The target is a bacterial ABM domain-containing protein, or possibly one domain of it.

Target sequence: MIAVIFEVTLADGGRDGYLQRAARLAEQLGTMDGFVSIERFQSLNRPDRLLSLSFWRDEAALAAWRKLESHRMAQAAGRGGLFADYRLRVAAVLRDYGMHDRHQAPPDSLEAHSA

Starting nanobody, numbered sequentially along the chain: QVQLQESGGGLVAAGGSLRLSCAASGNKFRLNAMGWYRQAPGKERELVASITNDGRTYYADSVKGRFTISRDNAKNTVYLAMASLKPEDTAVYYCAAALVTISGRRELLEPEANYWGQGTQVTVSS

Backbone model:
Amino acid sequence: MIAVIFEVTLADGGRDGYLQRAARLAEQLGTMDGFVSIERFQSLNRPDRLLSLSFWRDEAALAAWRKLESHRMAQAAGRGGLFADYRLRVAAVLRDYGMHDRHQAPPDSLEAHSA
Amino acid sequence: QVQLQESGGGLVAAGGSLRLSCAASGNKFRLNAMGWYRQAPGKERELVASITNDGRTYYADSVKGRFTISRDNAKNTVYLAMASLKPEDTAVYYCAAALVTISGRRELLEPEANYWGQGTQVTVSS
């Protein structure tokens, strides 16, 4: 599973325009094979700073998304007026577990949780 | 193509009740939020109520305690039960839906809405 971490600092007055473009982008994401999920967060300390976190089955699925013209145009529009700055990280998910789903929890976490 | 179809509007006496329905069709994945906006003549469109796919709700202060929003995810339908209606509730009511919203917010923000219905008129006579 691949995580895509998109950090953006909005330009002044760019919030509504970003949210509108993000809404159109989300519609295109829903048609992509291998797309798993996306969620957006706002920084508590910096209201102009947003995080978009998405998950993908594999790099091949993500590569198809990166080739989409609409995705490239959305990034260019962001640079053209809606973003003061941005940063993108692509990472492999090494382990995926939670409070209740413990299958991929490391052994030391399993021991502490069960004590 | 996703379409939102409102129903249940009409004319009602003050103190009366109405139930609005909005059915979504054509979506391939779950709508993260659905809700109702309204626009009275000469006023800006305002958020009335919204509900997330996991059941978290928002209500405008003007409708708290009188309106109840609910959602049937299996039918892709959102409902607005309106009770104790007042003449100031007279407006065109628009269904709205969003695919992705900012986590932690209950409100369906207008720029986040992907889809809008055509609107249904609610008229409350004094």

Nothing here was measured at the bench; the structures and all effects on binding are a model's predictions.

The first mutant, S103->M in the binder's CDR3, did essentially nothing to predicted binding. Serine had hydrogen-bonded to target E39 and lain against E39 and F41, on a β-strand. Methionine gave up that hydrogen bond but kept the packing and the main-chain hydrogen bond to target R40, which suggested that the backbone pairing mattered more than the hydroxyl. The starting design remained the running best.

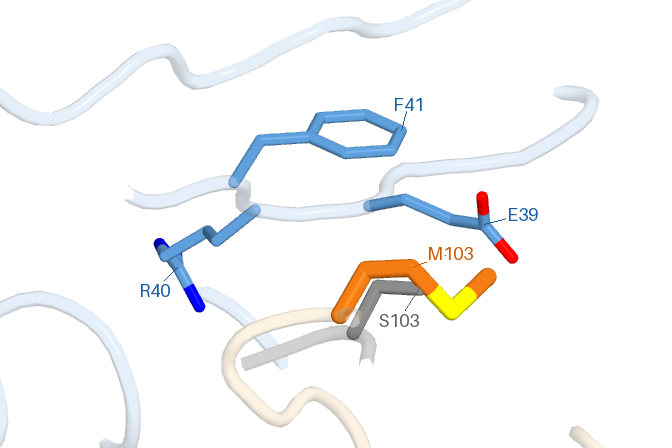
S103->M beside target E39, R40 and F41, with the old side chain in gray, the new one in orange and the target's residues in blue. Each close-up shows one of several predicted models, with close polar atoms joined by dashes; the text goes by what most predictions agree on, which may be fewer bonds.

Binding was evaluated for V100->E, I102->Q, R105->N and E112->V together, and the prediction fell sharply. In the parent, V100 had rested on target A26, I38 and R40, I102 on L19 and F41, and E112 on L19, while R105 sat near the like-charged target R15. The mutant could not be placed reliably. Making two hydrophobic contact residues polar was a plausible cause, though no single substitution could be blamed.

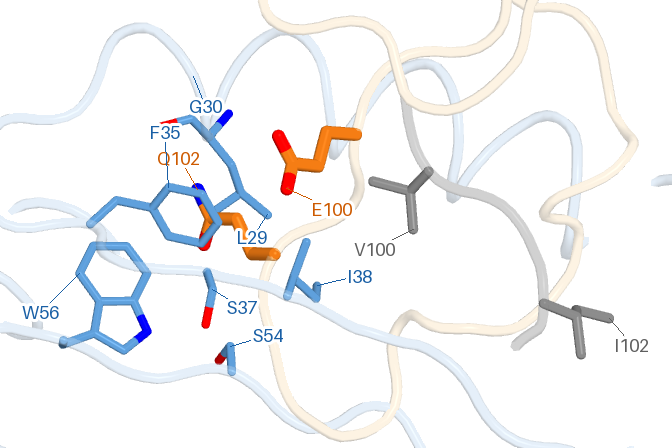
I102->Q and V100->E, overlaid on the earlier design's pose, with target residues including F35, S37 and I38.

With I102->Y installed alone, the nanobody was predicted to be a far inferior binder. Isoleucine had bridged L19 on the target's helix and F41 on its strand, a natural job for a compact hydrocarbon side chain. The tyrosine mutant had no dependable binding mode, perhaps because a rigid ring with a polar tip fitted poorly between them.

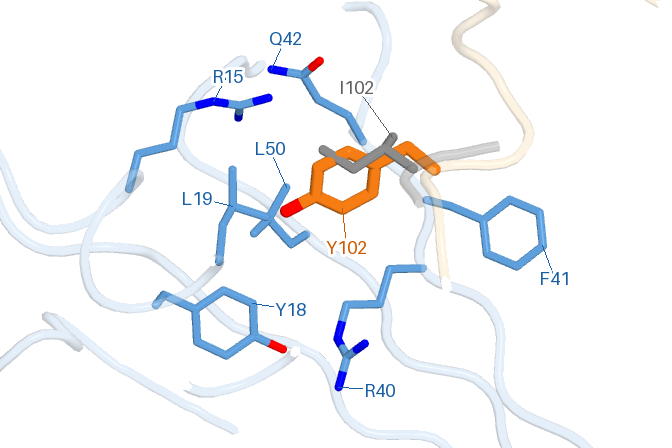
I102->Y among target residues including L19, R40, F41 and Q42.

Our model estimated that A113->V, also in CDR3, boosted binding. Neither alanine nor valine touched the target consistently, but other contacts shifted. Binder F29 picked up target F35, and the hydrogen bond to target E27 passed from binder Y115 to N114, while V100 lost target A26. The branched valine may have altered how the loop sat, an indirect effect that the contacts could not establish. This mutant became the running best.

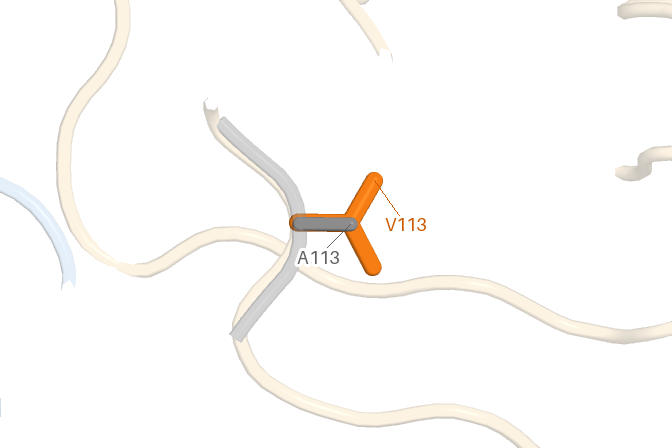
A113->V, with no target residue close enough to be drawn.

What Y115->D did, basically, was reduce predicted binding, and severely. The CDR3 tyrosine had by now only grazed E27 on the target's helix, and aspartate put a negative charge beside that glutamate. Binder F29 lost target G30 and F35, and L99 lost E27. New contacts from binder K28 to target G30 and the F35 backbone, and from L99 to target L29, evidently did not compensate. Repulsion probably contributed to the rearrangement.

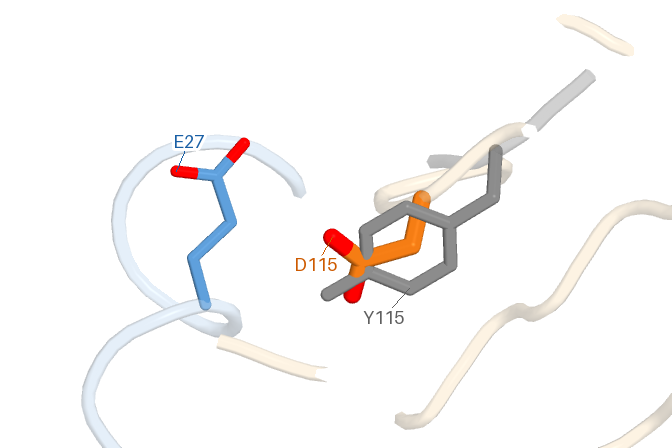
Y115->D beside target E27.

With I102->P present, the binder's hold on the target was expected to loosen drastically. In the running best, the isoleucine lay against target L19, R40, F41 and Q42; with proline, the model could not settle on a complex. Proline has less reach and constrains the main chain, here right beside the residue that paired with the target's strand, so either property could have been responsible.

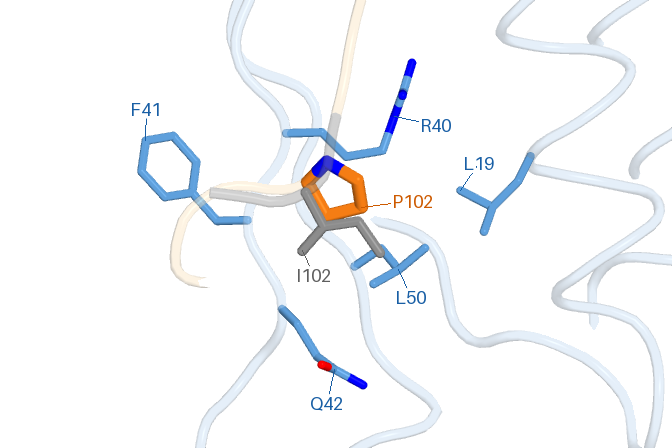
P at binder position 102 (I102->P), overlaid on the earlier design's pose, with target L19, R40, F41, Q42 and L50.

Relative to the running best, the Y115->R mutant reduced predicted binding. Where tyrosine had brushed target E27, arginine lay against it and formed a salt bridge, and binder N114 gained packing on target A23. Yet F29 again came away from target G30 and F35, and L99 from E27. Since both charges cost the same contacts, tyrosine may have helped to position its neighbors. The complementary charge was less damaging than aspartate, but still a net loss.

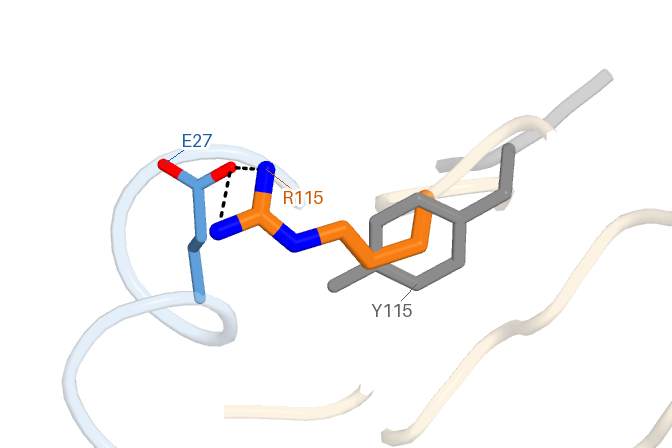
Y115->R beside target E27.

When binding was evaluated for I102->W, the substitution hurt the prediction badly. Isoleucine's contacts with target L19 and the R40 to Q42 stretch gave way to an unresolved pose. Tryptophan is amply hydrophobic, so the site seemed to care about size and shape as well as greasiness.

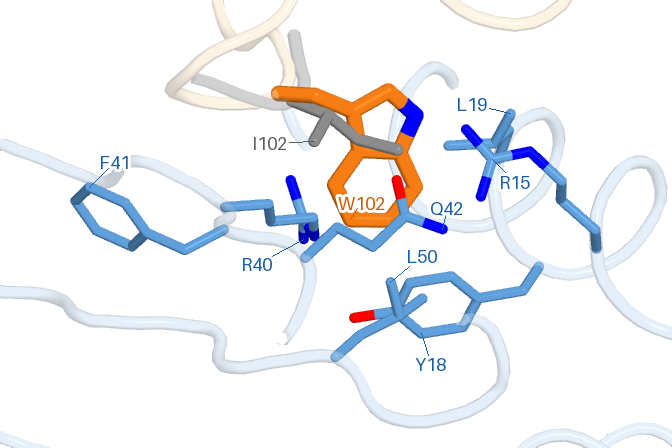
I102->W among target residues including L19, R40, F41 and Q42.

With S103->R installed, the nanobody came out as an equivalent binder in the model. Arginine replaced serine's hydrogen bond to target E39 with a salt bridge, and kept both the contact with F41 and the main-chain bond to R40. Binder N114 and Y115 also settled against target A23 and E27, respectively. As with methionine, the backbone pairing survived and the side chain seemed to matter little, so the substitution was not kept.

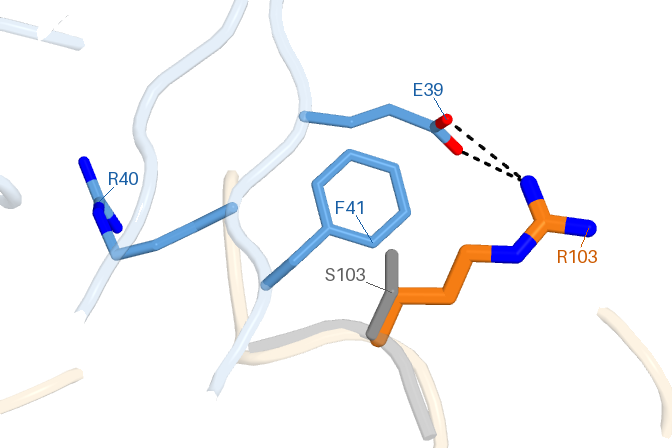
S103->R beside target E39, R40 and F41.

Our model estimated that N114->Y greatly diminished binding. This CDR3 asparagine had hydrogen-bonded to both the backbone of target A23 and to E27, lying close along the helix. No trustworthy complex emerged with tyrosine. A small amide can make such bonds at short range, whereas the long aromatic side chain probably could neither reproduce them nor fit the space.

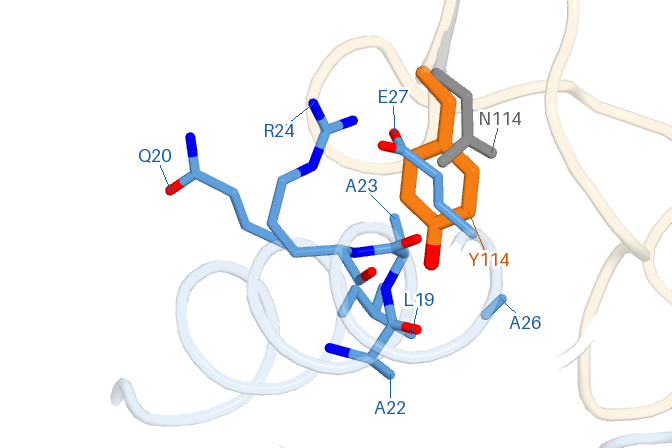
N114->Y, overlaid on the earlier design's pose, with target residues including A23, R24 and E27.

What S103->L, R105->Y, P111->I and E112->V did together was cut predicted binding steeply. Binder P111 had sat on target D16, L19 and Q20, with E112 also on L19, S103 at the strand and R105 near target R15. The mutant's position on the target was left uncertain. Losing the proline's rigidity or the glutamate's fit may have outweighed the added hydrophobicity, but the four effects could not be separated.

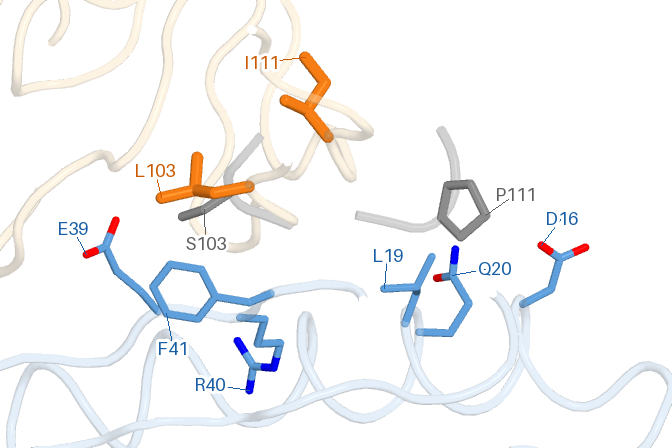
S103->L and P111->I with target D16, L19, Q20, E39, R40 and F41.

With T52->N in CDR2, the binder's modelled hold on the target stayed about the same. Neither residue made a lasting contact, and the only difference elsewhere was that binder N114 gained packing on target A23. That was unsurprising for an exchange of small polar residues away from the interface, and the running best was unchanged.

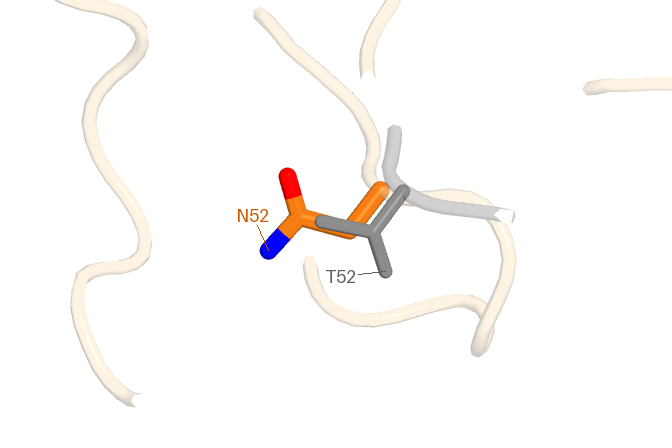
T52->N, with no target residue near enough to be shown.

The I102->R mutant reduced predicted binding by a wide margin. The model found no convincing arrangement to replace isoleucine's packing on target L19, R40, F41 and Q42. Arginine would bring a long, positive side chain to a partly hydrophobic site flanked by target R15 and R40. Taken with tyrosine, proline and tryptophan, it pointed to a need for a medium-sized aliphatic residue.

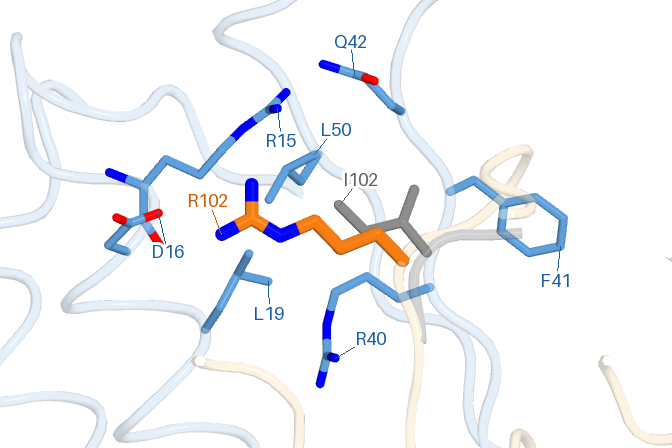
I102->R, overlaid on the earlier design's pose, with target residues including R15, L19, R40 and F41.

Binding was evaluated for F29->L in CDR1 combined with V100->S, T101->A and E112->D in CDR3, a set that hurt the prediction heavily. Binder F29 had covered target L29, G30 and F35; V100 had leaned on target R40, which T101 just reached; and E112 had rested on L19. The mutant could not be docked with any certainty. Every substitution shortened a side chain, so lost packing was a reasonable guess, without implicating any one of them.

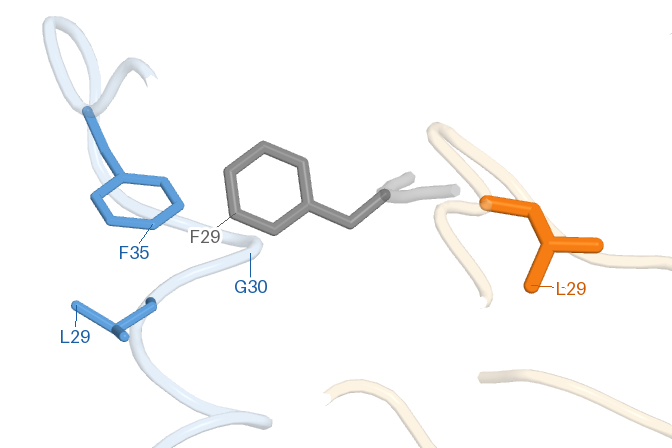
F29->L, overlaid on the earlier design's pose, with target L29, G30 and F35.

With F29->L, N32->Q, S103->M and R105->Q installed, the nanobody was predicted to be a superior binder. Leucine kept phenylalanine's contacts with target L29, G30 and F35, so F29->L was tolerable in this company. In CDR1, the longer Q32 reached the backbone of target I38 with a hydrogen bond, where asparagine had made no steady contact. Q105 only skimmed target R15, but removed the positive charge beside it. M103 again kept the strand pairing without serine's side-chain bond, and binder I102 lost target L19.

The new hydrogen bond and the relief of repulsion were plausible sources of the gain, particularly as S103->M had been neutral on the starting design, but neither was tested alone. All four substitutions were carried into the new running best.

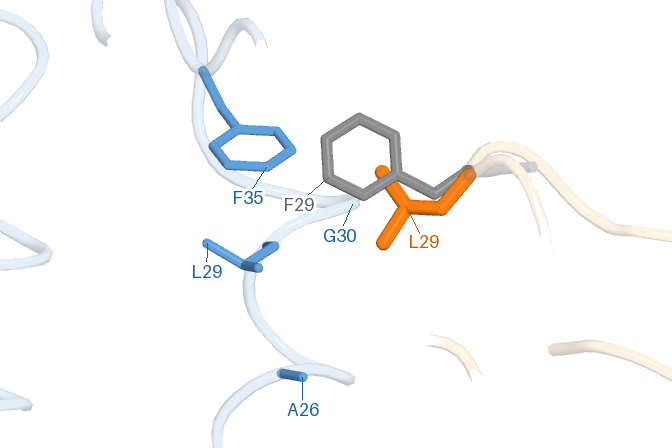
F29->L beside target A26, L29, G30 and F35.

Our model estimated that T101->Q diminished binding severely. Threonine had made only glancing contact with target R40, yet the glutamine mutant had no well-defined pose. The contacts did not explain this. Sitting between V100 and I102, the β-branched threonine may have helped to hold that part of CDR3 in shape.

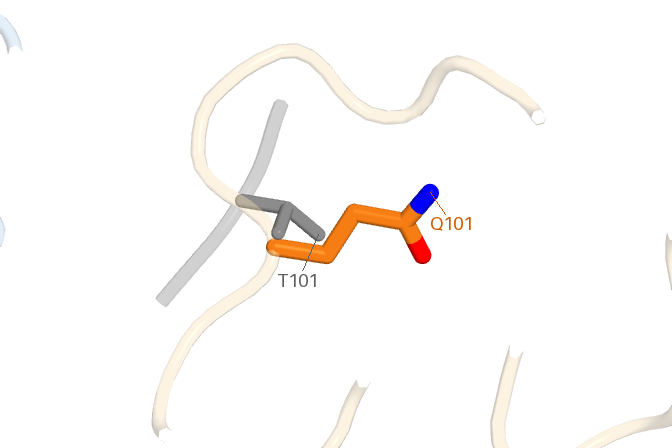
T101->Q, with no target residue within drawing distance.

What E112->Y did, basically, was bring predicted binding far down. The glutamate had lain against target L19, presumably through its methylene groups, and with tyrosine the model lost track of the complex. Every mutant that changed E112 had fared badly, although only this one isolated the position. Glutamate's length, flexibility or charge may have suited the loop in a way that its modest contact did not reveal.

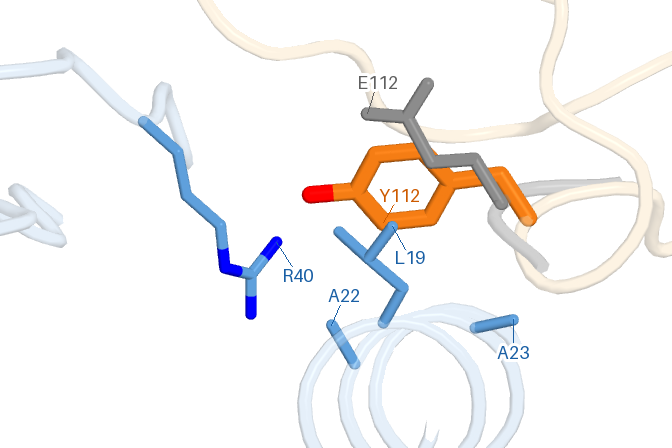
E112->Y beside target L19, A22, A23 and R40.

With L109->Y present in CDR3, the binder's hold on the target was predicted to tighten. Leucine had scarcely reached target L19. Tyrosine lay against both L19 and D16 and hydrogen-bonded to D16, while binder K28 gained a contact with target G30. This stretch of helix offered a hydrophobic surface next to a carboxylate, which probably suited a ring tipped with a hydroxyl. The substitution was kept.

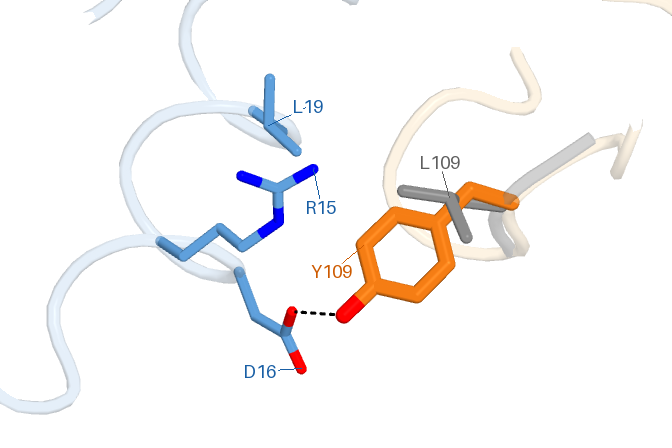
L109->Y beside target R15, D16 and L19.

That mutant was the best design overall, carrying F29->L, N32->Q, S103->M, R105->Q, L109->Y and A113->V. It was predicted to bind far better than the starting nanobody, with a confidently modelled interface.

Final sequence: QVQLQESGGGLVAAGGSLRLSCAASGNKLRLQAMGWYRQAPGKERELVASITNDGRTYYADSVKGRFTISRDNAKNTVYLAMASLKPEDTAVYYCAAALVTIMGQRELYEPEVNYWGQGTQVTVSS

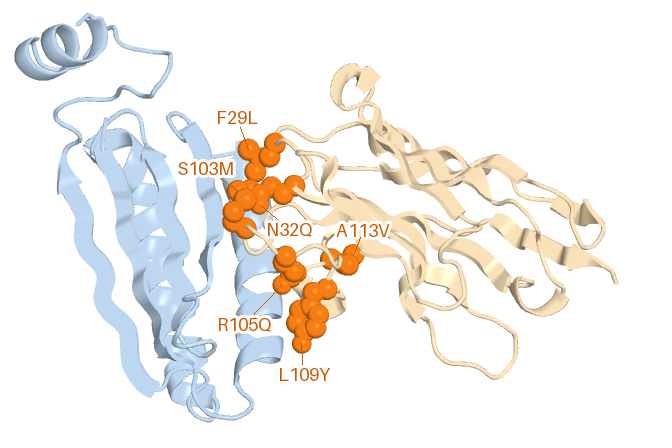
The whole final complex, with the target in pale blue, the binder in pale orange and the side chains that differ from the start as orange spheres.

For this target, the predictions favored a binder whose CDR3 engaged both the helix from D16 to E27 and the strand from I38 to Q42. On the strand, they favored isoleucine at binder position 102, with V100 and T101 retained beside it, and a main-chain hydrogen bond from 103 to target R40; serine, methionine and arginine all served at 103. Along the helix, they favored tyrosine at 109 for target D16 and L19, the small amide of N114 for A23 and E27, and tyrosine over either charge at 115. L99, P111 and E112 completed that surface, and valine beat alanine at 113 without touching the target.

In CDR1, the best predictions had a hydrophobic residue at 29 against target L29, G30 and F35, and glutamine at 32 reaching the I38 backbone. That glutamine and the neutral one at 105, near target R15, were supported only as part of a group.

The predictions disfavored aromatics, proline or arginine at 102, glutamine at 101, tyrosine at 112 or 114, and above all at 115 an acid facing target E27. Added salt bridges brought no predicted gain, and extra bulk paid off at 109 and 113, where the original side chain had made little or no contact.